Student: The target is a bacterial DUF1330 domain-containing protein: MKVMMQVECRDWDHWKKAYDAHAPVRVGFQQDIFVGHEAENPNNVVLIVEIPSMEAMQEFMQRPDNAKAIADSGVNVESIKVTPLAD

The starting antibody Fv, numbered sequentially along each chain, is: VH: QVQLVQSGAEVKKPGASVKVSCKASGYTEKFETSSWVRQAPGQGIEWMGWIPPDDIYWNYAQKVQGRVTMTTDRSTSTAYMDLRSLRSDDTAVYYCARGFRRSGGVRSGSGSMEVWGQGTTVTVSS VL: DVVMTQSPLSLPVTLGQPASISCRSSQSLPFNKGNYLLNWFQQRPGQSPRRLIYKASNRPSGVPDRFSGSGSGTDFTLKISRVEAEDVGFYYCMQSLELPYTFGGGTKVEIK

Backbone model:
Amino acid sequence: MKVMMQVECRDWDHWKKAYDAHAPVRVGFQQDIFVGHEAENPNNVVLIVEIPSMEAMQEFMQRPDNAKAIADSGVNVESIKVTPLAD
Amino acid sequence: QVQLVQSGAEVKKPGASVKVSCKASGYTEKFETSSWVRQAPGQGIEWMGWIPPDDIYWNYAQKVQGRVTMTTDRSTSTAYMDLRSLRSDDTAVYYCARGFRRSGGVRSGSGSMEVWGQGTTVTVSS
Amino acid sequence: DVVMTQSPLSLPVTLGQPASISCRSSQSLPFNKGNYLLNWFQQRPGQSPRRLIYKASNRPSGVPDRFSGSGSGTDFTLKISRVEAEDVGFYYCMQSLELPYTFGGGTKVEIK
Repeated sequence: MKVMMQVECRDWDHWKKAYDAHAPVRVGFQQDIFVGHEAENPNNVVLIVEIPSMEAMQEFMQRPDNAKAIADSGVNVESIKVTPLAD
Repeated sequence: QVQLVQSGAEVKKPGASVKVSCKASGYTEKFETSSWVRQAPGQGIEWMGWIPPDDIYWNYAQKVQGRVTMTTDRSTSTAYMDLRSLRSDDTAVYYCARGFRRSGGVRSGSGSMEVWGQGTTVTVSS
Repeated sequence: DVVMTQSPLSLPVTLGQPASISCRSSQSLPFNKGNYLLNWFQQRPGQSPRRLIYKASNRPSGVPDRFSGSGSGTDFTLKISRVEAEDVGFYYCMQSLELPYTFGGGTKVEIK
């Protein structure tokens, strides 16, 4: 299923480096369709990704290695919003 | 206006469990996070944990990790905090607090703990 | 964990006079573009806390304009321009930059 993820980060370049470095952990779980930010606000990250299910996303987000990666990427965890998409 | 109403006071023995509820009224939707804090008698405020409305990512304070479960029921707009293996130093007033996401993308305007419940006194004594 | 240190612990005030409460964090709280993830809460006697300030200086709707927040880096201040009787109680800062979120130890405001 496709989802849109929206995240506020401290710094886009830092976030993007951390995101790319964490790619091996996402293998088999997530396919990136779009990875970017709002044009006028680089710290408002926008992802469009393909995932197996919302339940799988929940399990992935709670993994200790992913929790550490989120903390190291400089995100505001309260800003994380996941929106299922339809076509 | 959103109001948060918590369940009533509880008296427990060490080793028991307590489940505190926190129901939103006035608005039955449109909250982003449910946070839980506690305040021991004559003490400051201690953060216990937080759960977002989509249940995608949650976090508990290390002091209560393994003894606490925070859940939400969106059909009733109610959040729950279940604290197990109670000890006397768990005696406190427990508060729920909720944050709301503003529409318009990633803009996190007000953040967490915008609205607070009235508190639930939990007393743990031998 | 980020340690939040408040001062003073007790603040006797005179009605109609200004009051100032300090909060210092063990690490810098900037998030982006002058946004500091620092919050202030008021707890009146016998009541639950309410939020006074978010992102260091933003006052929510319904909070009186005599309350203002300022600061940057590790040093933050809550000011009450003219203390009223209803301002008696405890004031707490809280950082929301890094989990676990942490509160300052509190400042008791009382009328002398």

Tutor: Nothing here is measured; all structures and effects on binding are model predictions.

Student: What do H:W58→Y in the heavy chain and L:Y101→K in the light chain do?

Tutor: H:W58 lies against the target's Q58 and Q62, and L:Y101 against E78 (target residues take no prefix). The modelled interface holds level. Tyrosine keeps tryptophan's contacts and lysine forms a salt bridge with E78, but hydrogen bonds lost elsewhere may offset that.

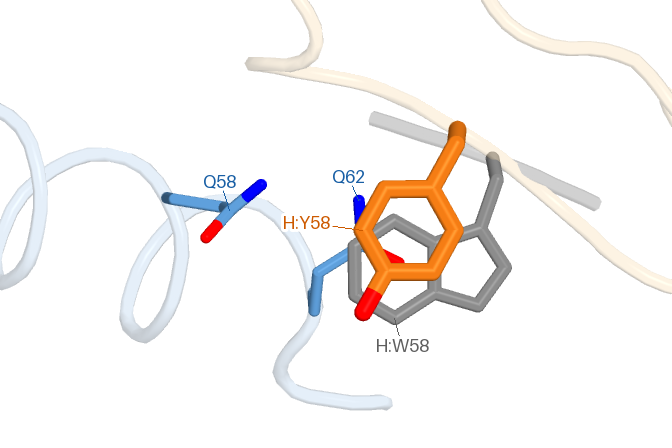
H:W58→Y beside Q58 and Q62, with the old side chain gray, the new one orange and target residues blue. In every panel, a dashed line is a polar contact in that particular model; the text counts only contacts that most of the models share.

Student: And H:S103→R?

Tutor: This CDR-H3 serine has no steady target contact. Predicted binding is essentially unchanged, probably because arginine finds no partner either.

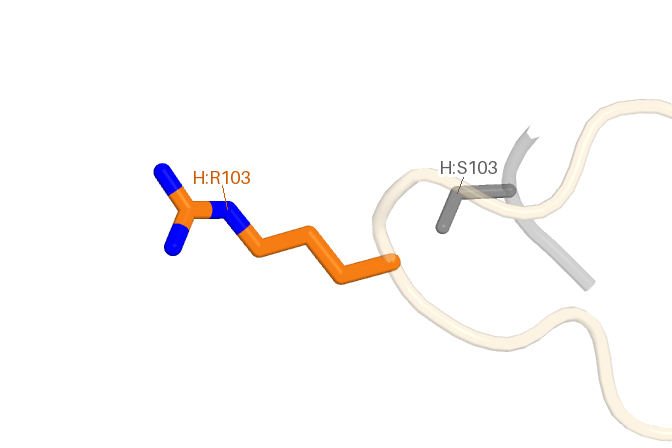
H:S103→R, with no target residue close enough to draw.

Student: What about H:I56→V?

Tutor: In CDR-H2, H:I56 rests on a hydrophobic patch of M54, M57, M61 and V82. The mutant is expected to bind about as well. The smaller valine keeps M57 and M61, trading the others for Q58.

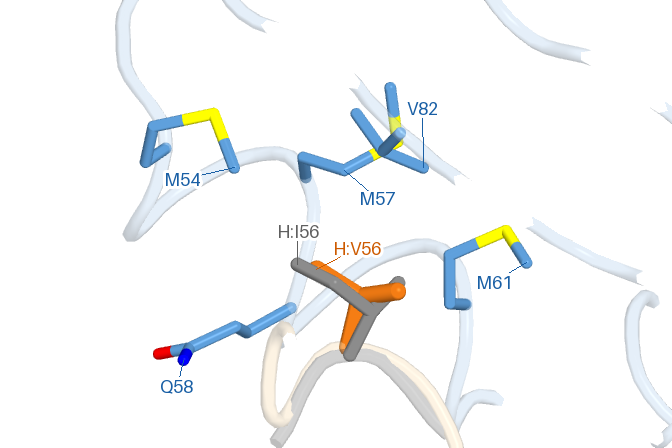
H:I56→V among M54, M57, Q58, M61 and V82.

Student: Suppose H:I56→M comes with H:G105→L?

Tutor: Isoleucine sits on that patch, while H:G105 grazes Q6. Again the modelled interface holds steady. Methionine exchanges M61 for Q58, and leucine reaches E38 without evident benefit.

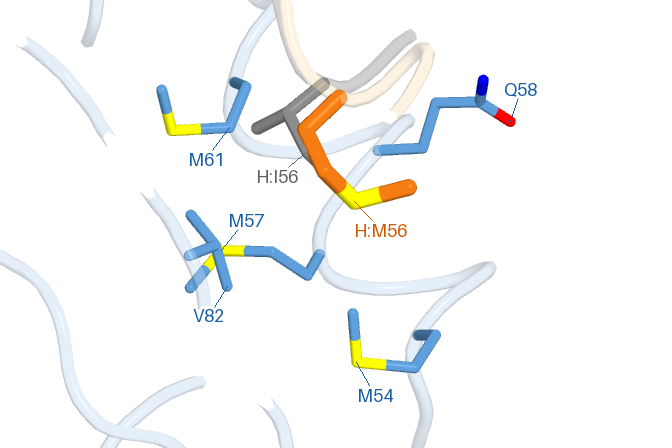
H:I56→M among M54, M57, Q58, M61 and V82.

Student: And H:I56→L with H:G111→Y?

Tutor: Alongside the same isoleucine, this replaces a glycine that brushes E78. Predicted binding stays similar. Leucine contacts what methionine does, and tyrosine meets E78 and S79. H:56 seems to tolerate various nonpolar shapes.

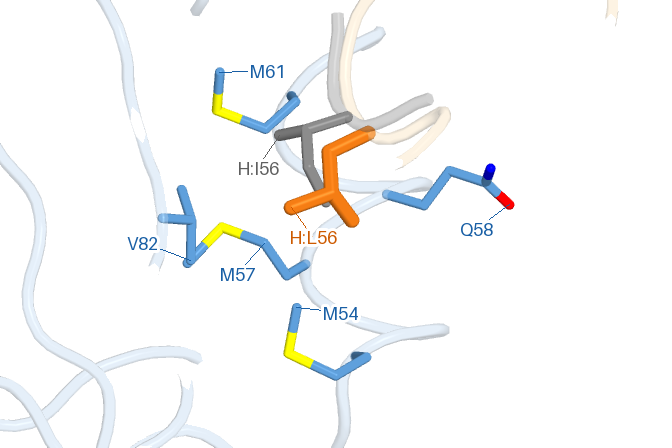
H:I56→L among M54, M57, Q58, M61 and V82.

Student: What does H:G105→D do?

Tutor: The glycine only skims Q6, and the modelled interface is no better or worse for replacing it. Aspartate makes no lasting contact, so the starting design remains the incumbent.

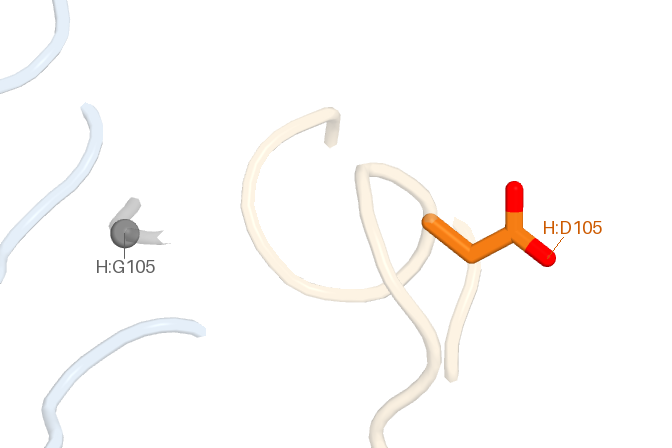
H:G105→D, with no target residue within drawing range.

Student: How about H:D54→F, H:D55→G and L:P30→L?

Tutor: H:D54 grazes V82, H:D55 makes a backbone hydrogen bond to Q58, and L:P30 brushes R10. This mutant is expected to be a stronger binder and becomes the incumbent. The pose shifts: phenylalanine settles on V82, while the glycine and leucine backbones bond to Q62 and R10, respectively. Removing charges beside a hydrophobic patch plausibly helps, though the credit cannot be divided.

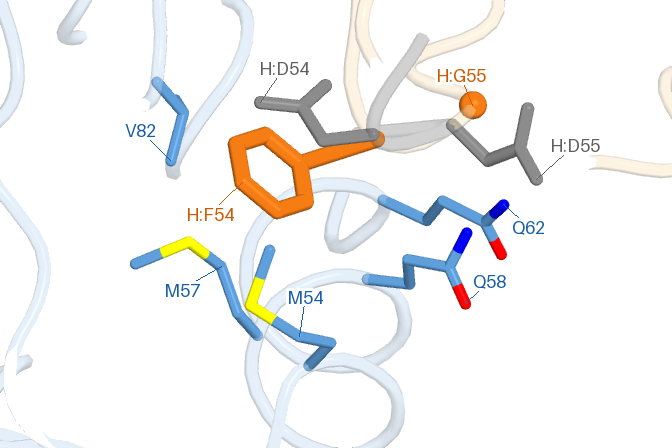
H:D54→F and H:D55→G near M54, M57, Q58, Q62 and V82.

Student: What follows from L:F31→Q with L:Y101→R?

Tutor: L:F31 in CDR-L1 nestles among E8, C9, R10, V75 and N76, its backbone bonding to R10; L:Y101 now just skims V77 and E78. The modelled interface deteriorates sharply. No reliable pose emerges, so new contacts cannot be read. Losing the aromatic ring at L:31 is a plausible cause, but arginine may contribute.

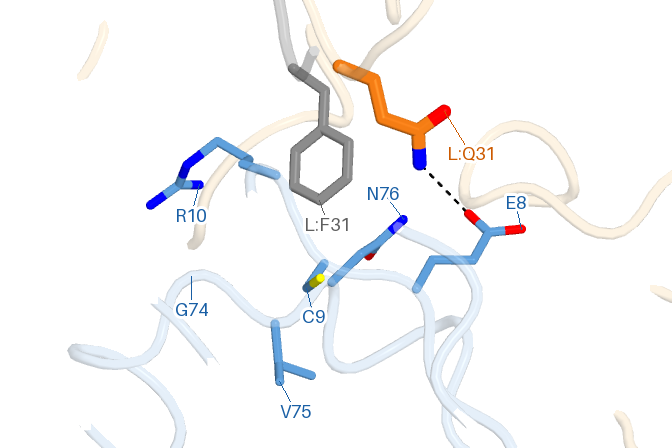
L:F31→Q beside E8, C9, R10, G74, V75 and N76.

Student: And H:K30→D?

Tutor: This CDR-H1 lysine has no stable target contact. The modelled interface improves, and the replacement is carried forward. Aspartate has no steady partner either, so the contacts do not explain the gain.

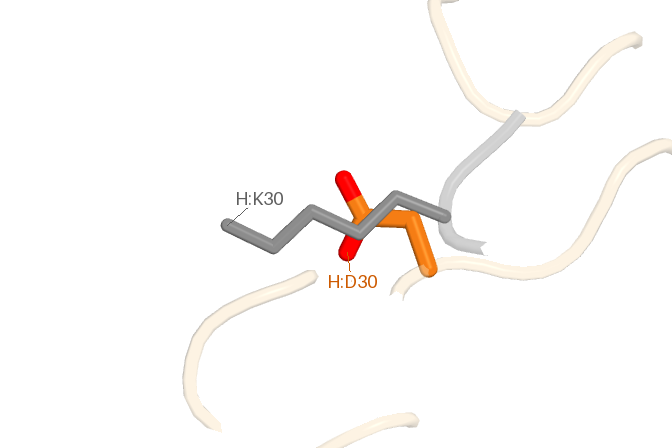
H:K30→D, with no target residue near enough to show.

Student: What about H:P52→L and H:Y57→M?

Tutor: H:P52 makes no steady contact, and H:Y57 leans on I70. A stronger binder is expected, making this the incumbent. Leucine reaches E78 and I80, methionine lies on M61 and V77, and H:T33 gains a hydrogen bond to E78's backbone. Together the replacements probably fit this largely nonpolar surface more closely.

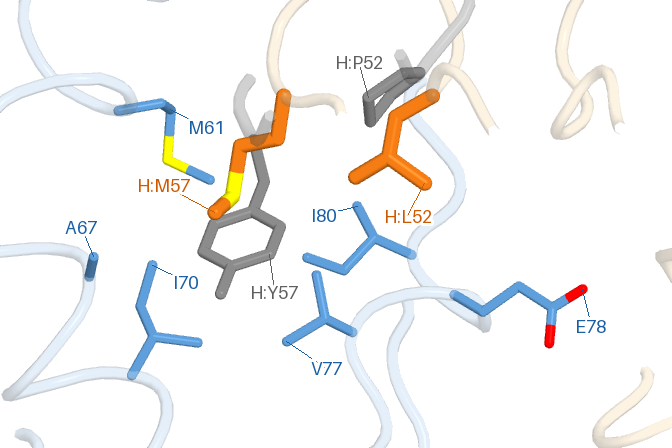
H:Y57→M and H:P52→L near M61, A67, I70, V77, E78 and I80.

Student: How do H:F54→K, L:K55→R and L:Y101→R fare?

Tutor: H:F54 now covers M54, V82 and P84, L:K55 forms a salt bridge with E8, and L:Y101 hydrogen-bonds to E78. The mutant is expected to be a much weaker binder. The arginines pair with E8 and E78, respectively, but lysine leaves the hydrophobic patch, making only a backbone bond to Q58. That lost packing may be responsible, although L:Y101→R also appears in the earlier steep decline.

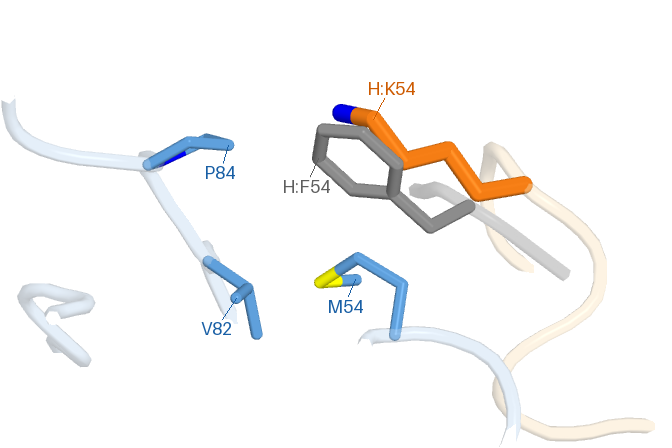
H:F54→K beside M54, V82 and P84.

Student: And H:R107→F, L:N32→S and L:N35→K?

Tutor: H:R107 has a backbone bond to K81, L:N32 touches R10 and bonds to C9's backbone, and L:N35 lacks a steady partner. The modelled interface comes out about even. Phenylalanine meets V7, E8 and N44, and lysine pairs with E8. However, serine keeps only R10 and H:S108 loses E8, so gains and losses may cancel.

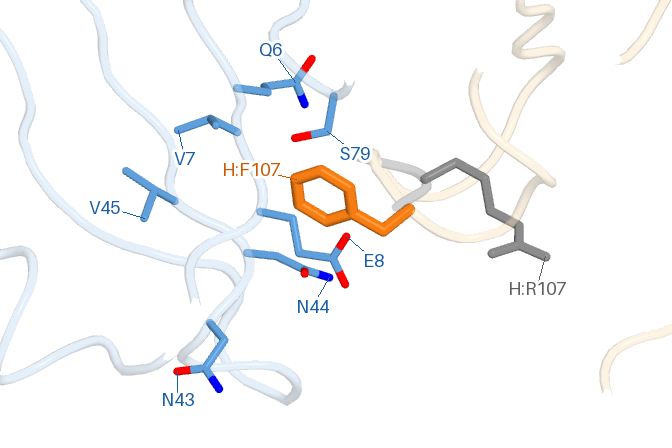
H:R107→F near Q6, V7, E8, N43, N44, V45 and S79.

Student: What happens with H:S35→R, H:S108→G and L:Y101→W?

Tutor: H:S35 grazes E78, while H:S108 hydrogen-bonds to E8 and L:Y101 to E78. The modelled interface deteriorates. Arginine gains a salt bridge with E78, but both hydrogen bonds vanish, and H:T33 and H:W50 lose E78. Larger side chains may crowd that glutamate, or the missing serine may matter.

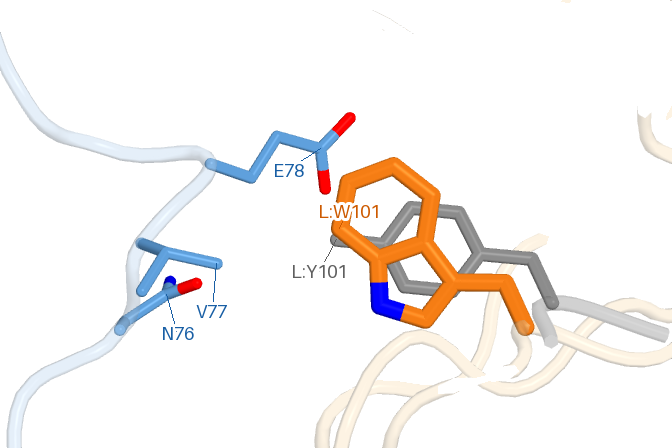
L:Y101→W beside N76, V77 and E78.

Student: What about H:R107→F alone?

Tutor: The arginine's contact is its backbone bond to K81. Predicted binding scarcely moves. The ring spreads across Q6, V7, E8, E38 and N44, but H:S108 again loses E8, suggesting an even trade.

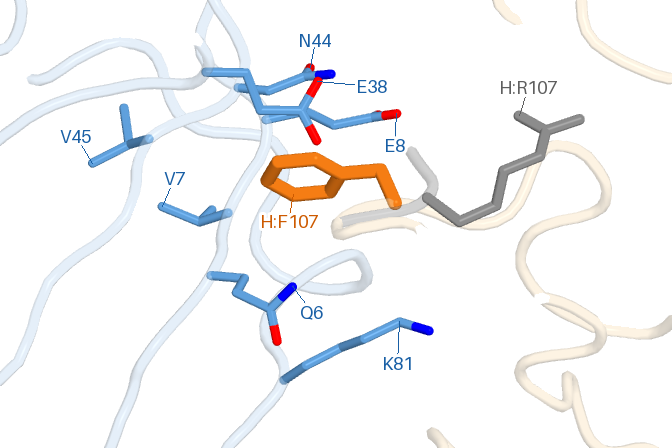
H:R107→F near Q6, V7, E8, E38, N44, V45 and K81.

Student: And H:T33→M?

Tutor: H:T33 touches E78 and bonds to its backbone. The mutant is expected to bind comparably. Methionine keeps the touch without the bond, and a new hydrogen bond from L:S96 to E78 may compensate.

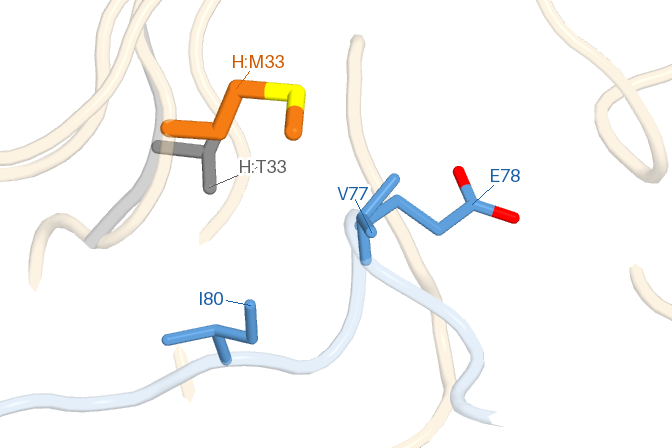
H:T33→M beside V77, E78 and I80.

Student: What of H:T33→F, H:F54→V and H:S108→H?

Tutor: Threonine bonds to E78's backbone, phenylalanine covers M54, V82 and P84, and serine bonds to E8. Here the modelled interface deteriorates greatly. The new ring touches E78 while H:W50 and H:L52 lose it, valine retains only M54, and histidine finds no steady partner. Reduced coverage at H:54 would fit the lysine result, though neither mutant isolates it.

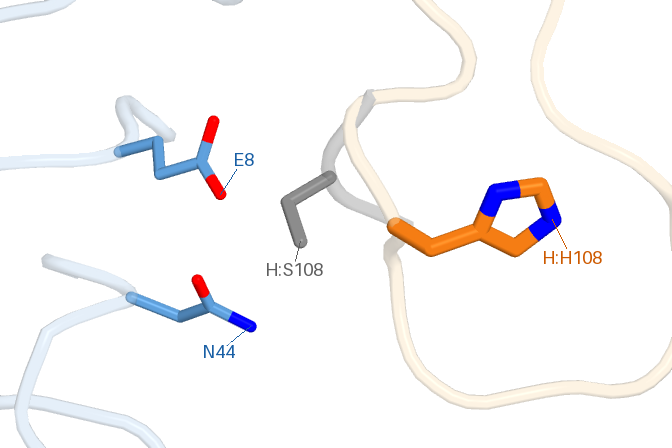
H:S108→H beside E8 and N44.

Student: Which design comes out best?

Tutor: The incumbent, carrying H:K30→D, H:P52→L, H:D54→F, H:D55→G, H:Y57→M and L:P30→L. It is expected to be a much stronger binder than the start, with moderate confidence in its modelled interface: VH: QVQLVQSGAEVKKPGASVKVSCKASGYTEDFETSSWVRQAPGQGIEWMGWILPFGIMWNYAQKVQGRVTMTTDRSTSTAYMDLRSLRSDDTAVYYCARGFRRSGGVRSGSGSMEVWGQGTTVTVSS VL: DVVMTQSPLSLPVTLGQPASISCRSSQSLLFNKGNYLLNWFQQRPGQSPRRLIYKASNRPSGVPDRFSGSGSGTDFTLKISRVEAEDVGFYYCMQSLELPYTFGGGTKVEIK

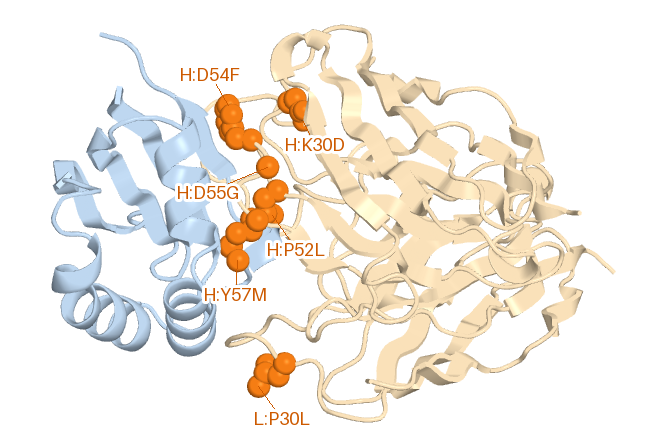
The final complex, target pale blue and binder pale orange, with side chains that differ from the start as orange spheres.

Student: So what does this target want from a binder?

Tutor: The predictions favor a hydrophobic CDR-H2: an aromatic H:F54 over M54, V82 and P84, a nonpolar H:56 against M57 and M61, and H:L52 and H:M57 toward I80 and V77. They also favor keeping the aromatic L:F31 on the loops around R10 and N76. Polar partners complete the interface: H:S112 and L:Y101 for E78, L:K55 and H:S108 for E8, and H:E32 for K81. Aspartate is preferred to lysine at H:30, for unclear reasons.

They disfavor combinations that put a charged or small residue at H:54, remove the ring at L:31, or place arginine at L:101, though none of these is tested alone. Extra salt bridges to E78 or E8 bring no predicted gain in these mutants, so the existing packing and hydrogen bonds should not be given up to make them.